# Side-chain substitutions in a minibinder against CheY

A tryptophan, set among phenylalanines and lysines on a largely helical surface, is the most distinctive residue of this site on the bacterial chemotaxis protein CheY. The binder has 69 residues and two helices. All structures and binding outcomes here come from computation, not measurement.

Target sequence: MRILVVDDDFVSRKKMEVIMQNFGECDSVKNGEEAVTTFRKAHELNEPYDVISLDISMPDIDGFTVLSRIRDIENLFSVDSNNKAKVIMVTSKSDKDTVMASISTGCNDYIVKPFNWKIVFNKLVKLKVLKFSQ

Starting design: QEEEEEELEEFFRAAKKFLRSQLQKLMKEVASGPSDVSEEEIKELMEEMEDLIEDVEELMEEFIKEARQ

Substitutions are always in the binder, and each design is built on and compared with the best so far, called the working design.

Design 1. L8I and E48F replace a leucine resting on target F132 and a glutamate salt-bridged to target K15. In the prediction, the mutant looks like an improvement, and both are carried forward. I8 keeps its contact, F48 lies against target K15, I19 and F115, and binder E44 takes over the salt bridge. The ring may add hydrophobic burial without sacrificing the charge pair, although neither substitution is tested alone.

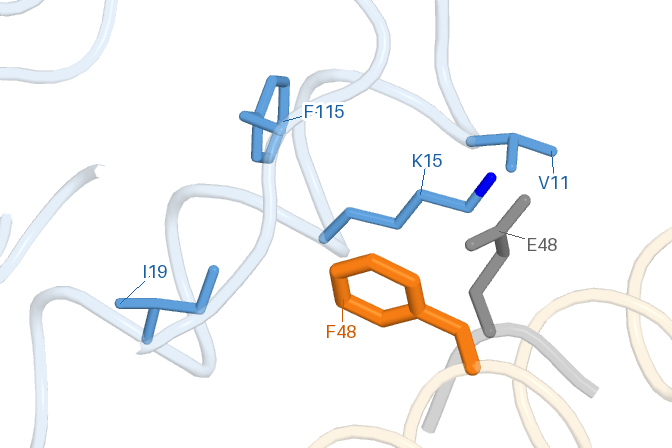
E48F, with the old side chain gray, the new one orange, and target V11, K15, I19 and F115 blue. Throughout, dashed lines are the polar contacts of just the one model drawn; some don't hold up in repeat predictions, and the text doesn't count them.

Design 2. I8M, D55E and L59G alter residues touching, respectively, target F132, N116, and the patch of W117, K118 and F121. They yield a binder predicted to grip far less firmly. M8 retains F132 and E55 hydrogen-bonds to N116 and the W117 backbone, but G59 makes no lasting contact. Glycine probably leaves a cavity and weakens the helix.

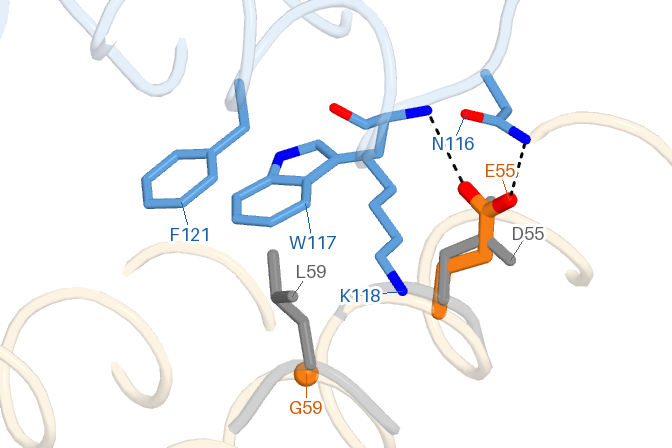
D55E and L59G beside target N116, W117, K118 and F121.

Design 3. I8V and F63N change residues that both touch target F132, with F63 also reaching F121. According to the model, the pair likely diminishes binding. Both still meet F132, but N63 loses F121, suggesting that a small amide cannot replace the ring.

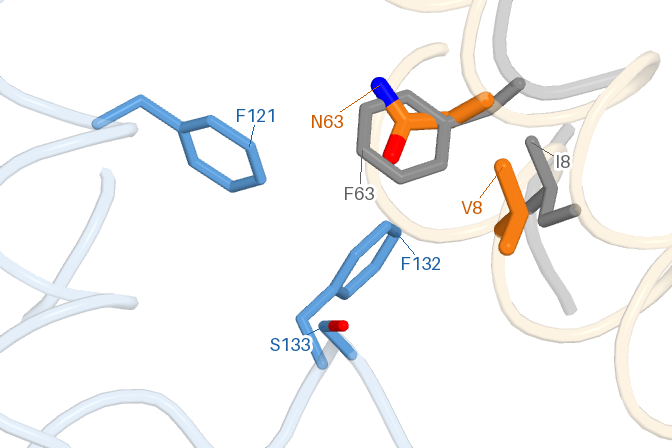
F63N and I8V near target F121, F132 and S133.

Design 4. F18H and F63R replace one ring on target Q21 and N22 and another on F121 and F132. In silico, they should lower affinity. H18 hydrogen-bonds to Q21 and R63 to N22, which apparently does not repay the lost packing on N22, F121 and F132.

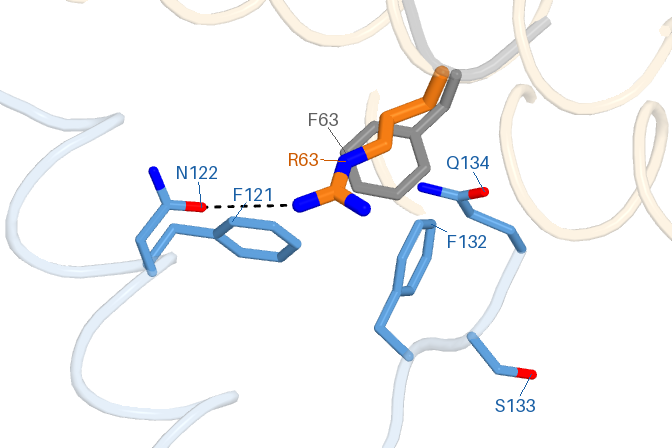
F63R with target F121, N122 and F132.

Design 5. F11D replaces a ring nestled among target F23, W117, F121 and F132, while L19I changes a leucine grazing V18, N22 and W117. Computed binding comes out far weaker than for the working design. Binder I19 rests on W117, but D11 keeps only F132. A carboxylate in this aromatic pocket is the likelier cause.

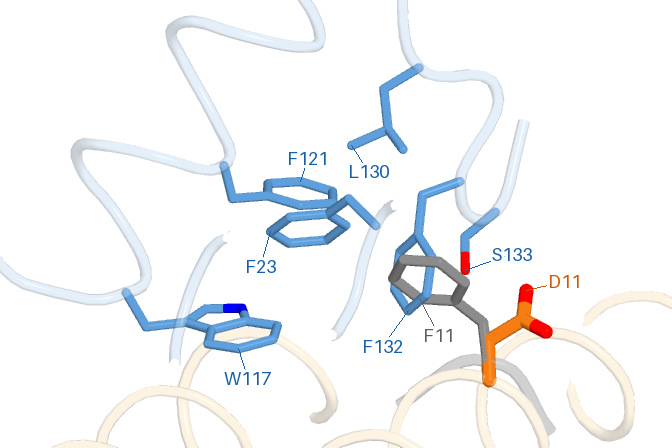
F11D among target F23, W117, F121 and F132.

Design 6. F12W enlarges a ring on target W117 and F132, and F18L removes one on Q21 and N22. As modelled, the mutant looks like a large step backward. L18 keeps its partners, whereas W12 trades F132 for F121, and binder F63 also loses F132. The bulkier indole may disturb the aromatic cluster, though F18L could contribute.

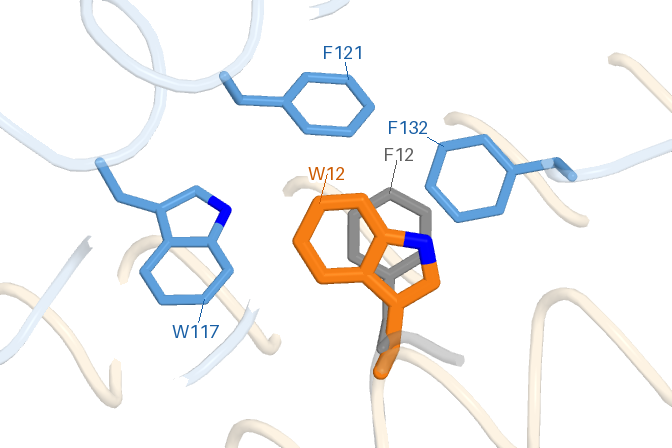
F12W against target W117, F121 and F132.

Design 7. M49V and D55T change a methionine brushing target V18 and an aspartate lying on N116. They yield a binder expected to grip more firmly, which becomes the working design. V49 still only brushes V18, and T55 now touches target K118. These modest shifts do not clearly explain the gain.

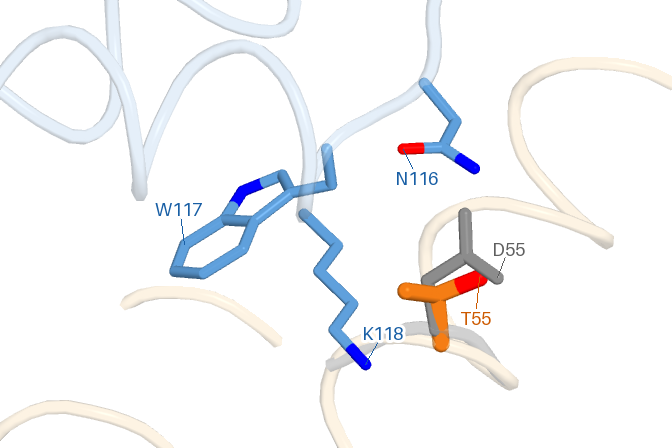
D55T beside target N116, W117 and K118.

Design 8. E41D, M46I and F63Y alter a glutamate on target V11, a methionine without stable target contact, and the ring on F121 and F132. By the model's account, they likely enhance binding, and all three are retained. Each position's contacts are unchanged, leaving the cause unclear, but tyrosine preserves the packing on F121 that asparagine and arginine lose.

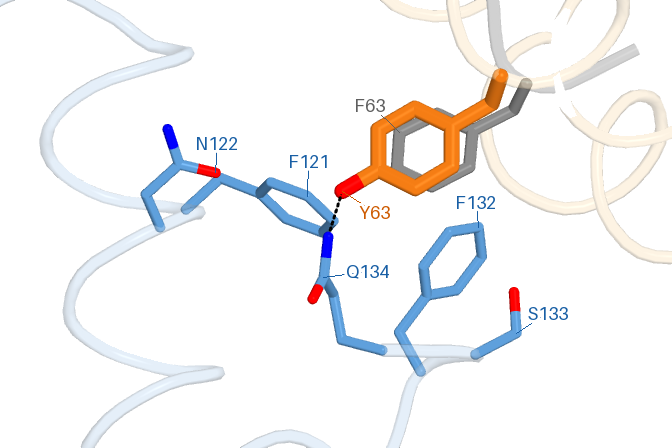
F63Y with target F121, N122 and F132.

Design 9. E4Q, F11L and L19Q change a glutamate skimming target S133, the ring in the aromatic pocket, and the leucine grazing V18, N22 and W117. In silico, they should lower affinity sharply. No reliable bound arrangement emerges, so contacts cannot explain the loss.

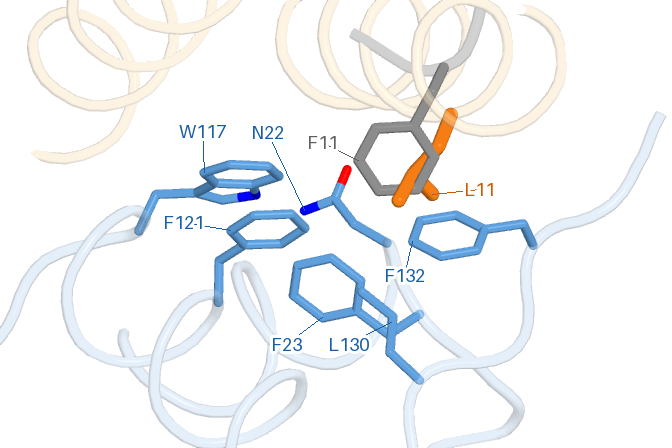
F11L with target F23, W117, F121 and F132.

Design 10. A15I, F18R and L52M replace an alanine on target W117, a ring on Q21, and a leucine on I19, N116 and W117. Predicted binding comes out weaker. I15 adds contact with target N22, R18 hydrogen-bonds to that residue, and M52 exchanges N116 for V18. Binder F11 loses W117, perhaps through crowding by isoleucine one helical turn away.

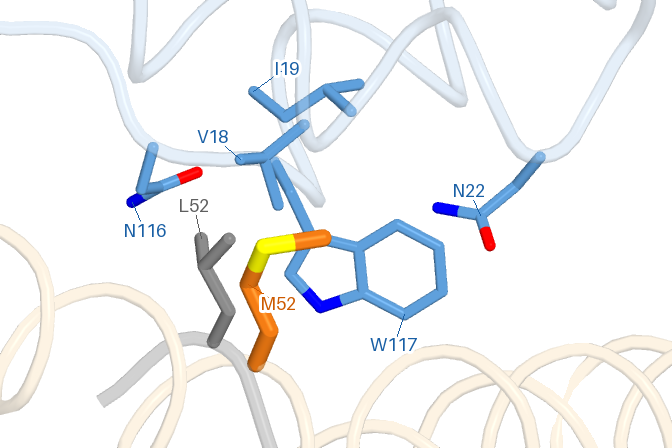
L52M near target V18, I19, N116 and W117.

Design 11. F18R and L52M recur without A15I, again replacing the ring on target Q21 and the leucine on I19, N116 and W117. The mutant looks about even in predicted binding and is not adopted. R18 touches Q21 and N22 and hydrogen-bonds to the Q21 backbone, while M52 keeps the leucine's partners. The comparison implicates A15I in design 10's loss.

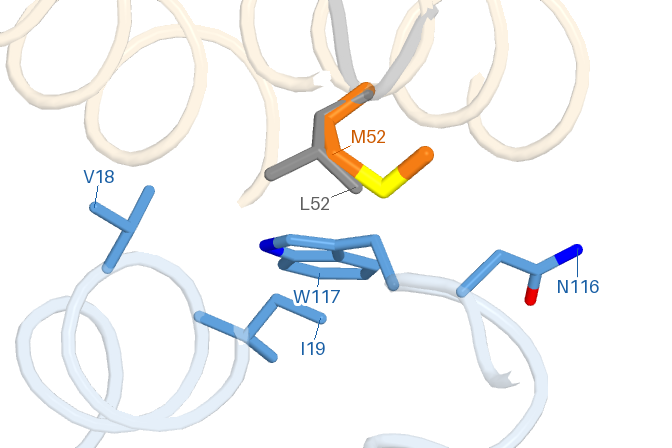
L52M beside target V18, I19, N116 and W117.

Design 12. E4Q and A15I alter the glutamate skimming target S133 and the alanine on W117. They yield a binder predicted to hold far less firmly. Q4 has no persistent contact, and I15 touches target N22 and W117. Binder F11 loses target F23 and W117, and binder Y63 loses F121, suggesting that the branched side chain wedges the surfaces apart.

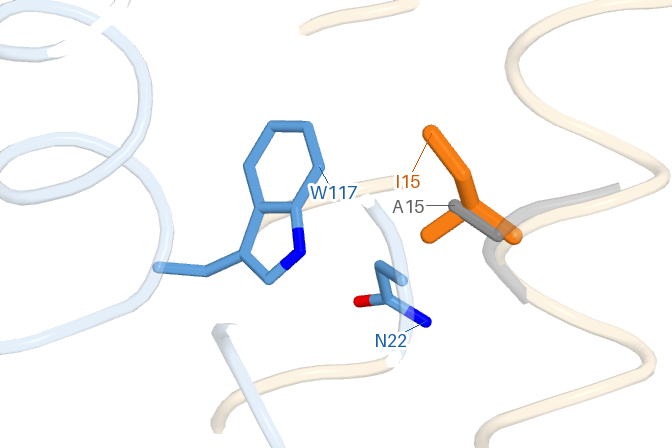
A15I against target N22 and W117.

Design 13. E4Q and L19Q change residues lightly touching target S133 and the V18, N22 and W117 surface, while L52M changes the leucine on I19, N116 and W117. The model indicates that they likely diminish binding. Q4 remains peripheral, Q19 hydrogen-bonds to N22, and binder Q22 gains hydrogen bonds too. However, M52 loses N116 and binder F11 loses target F23, so the polar gains may come at the expense of packing.

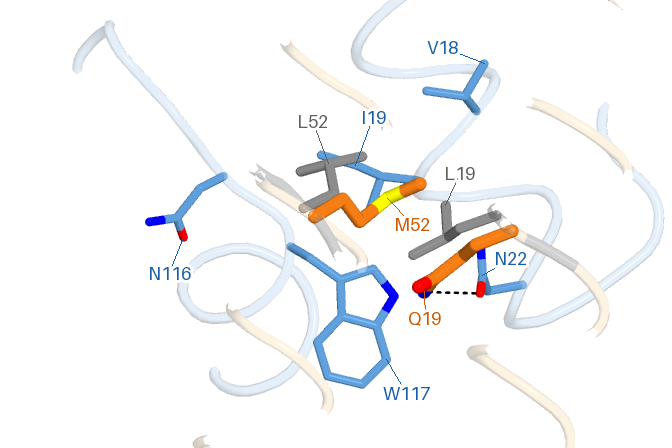
L52M and L19Q with target V18, I19, N22, N116 and W117.

Design 14. L19Q and L52M replace the same leucines around target W117, now alongside K25R at a position without sustained target contact. Modelled binding comes out weaker. R25 stays uninvolved, Q19 again hydrogen-bonds to target N22, and M52 again loses N116, while binder F11 parts from target F23 and W117. Because L52M is tolerated in design 11, L19Q is the likelier liability.

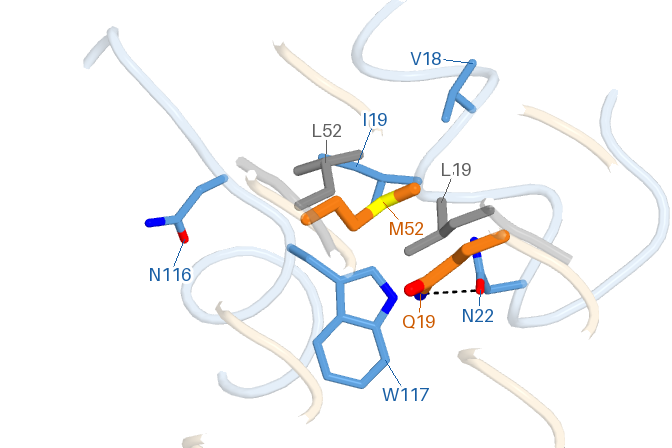
L52M and L19Q near target V18, I19, N22, N116 and W117.

Design 15. F11L and L59V shrink the residue in the aromatic pocket and the one on target W117, K118 and F121. In silico, they should lower affinity greatly. V59 keeps its partners, but L11 misses W117, and binder F12 and Y63 both lose target F132. Hydrophobicity without sufficient size appears inadequate, though the two effects cannot be separated.

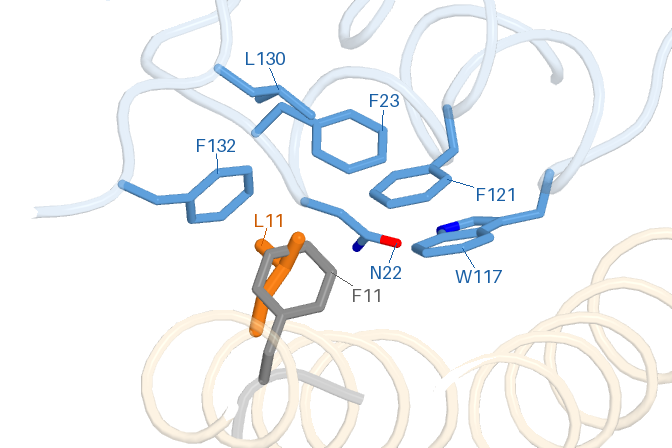
F11L among target F23, W117, F121 and F132.

Design 16. E4Q and A15I, at the positions near target S133 and on W117, are joined by A67V, where alanine has no regular target partner. The prediction makes this mutant look like a major setback. Neither Q4 nor V67 engages the target, while I15 meets N22 and W117. Binder F11 again loses target F23 and W117, consistent with crowding from position 15.

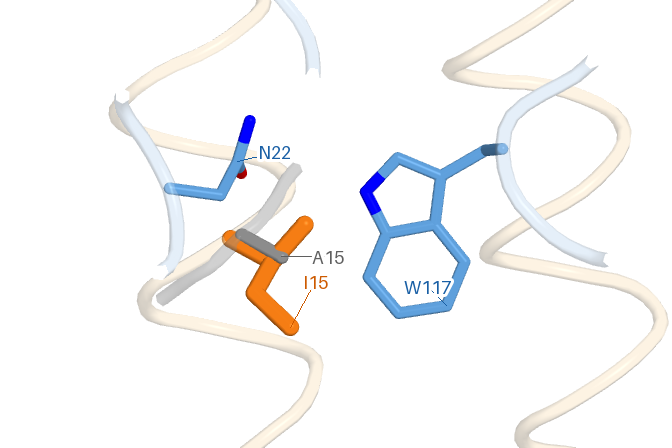
A15I beside target N22 and W117.

The best overall is design 8, which carries L8I, E41D, M46I, E48F, M49V, D55T and F63Y. It is predicted to bind far better than the starting design, with a confidently modelled interface.

Final sequence: QEEEEEEIEEFFRAAKKFLRSQLQKLMKEVASGPSDVSEEDIKELIEFVEDLIETVEELMEEYIKEARQ

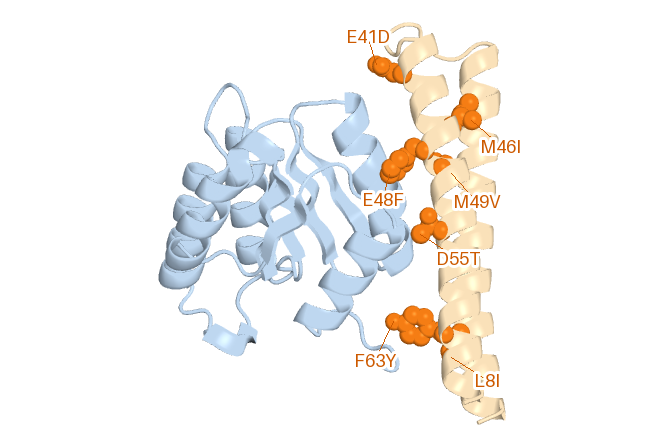
The final complex, with the target pale blue, the binder pale orange, and side chains that differ from the start as orange spheres.

The predictions favor a binder that fits closely around target W117 and the neighboring F23, F121 and F132. On the binder, this means phenylalanines at 11 and 12, a small alanine at 15, leucine at 59 and an aromatic ring at 63, supported by hydrophobic side chains at 8, 19, 52 and 56. The favored design also places F48 against target K15, I19 and F115, sets T55 on K118, and pairs binder E44 and E62 with those two lysines. Most of these preferences are inferred from combined substitutions. The predictions disfavor shrinking or charging position 11, enlarging 12 or 15, shortening 59, and trading nonpolar contact at 19 or 63 for hydrogen bonds.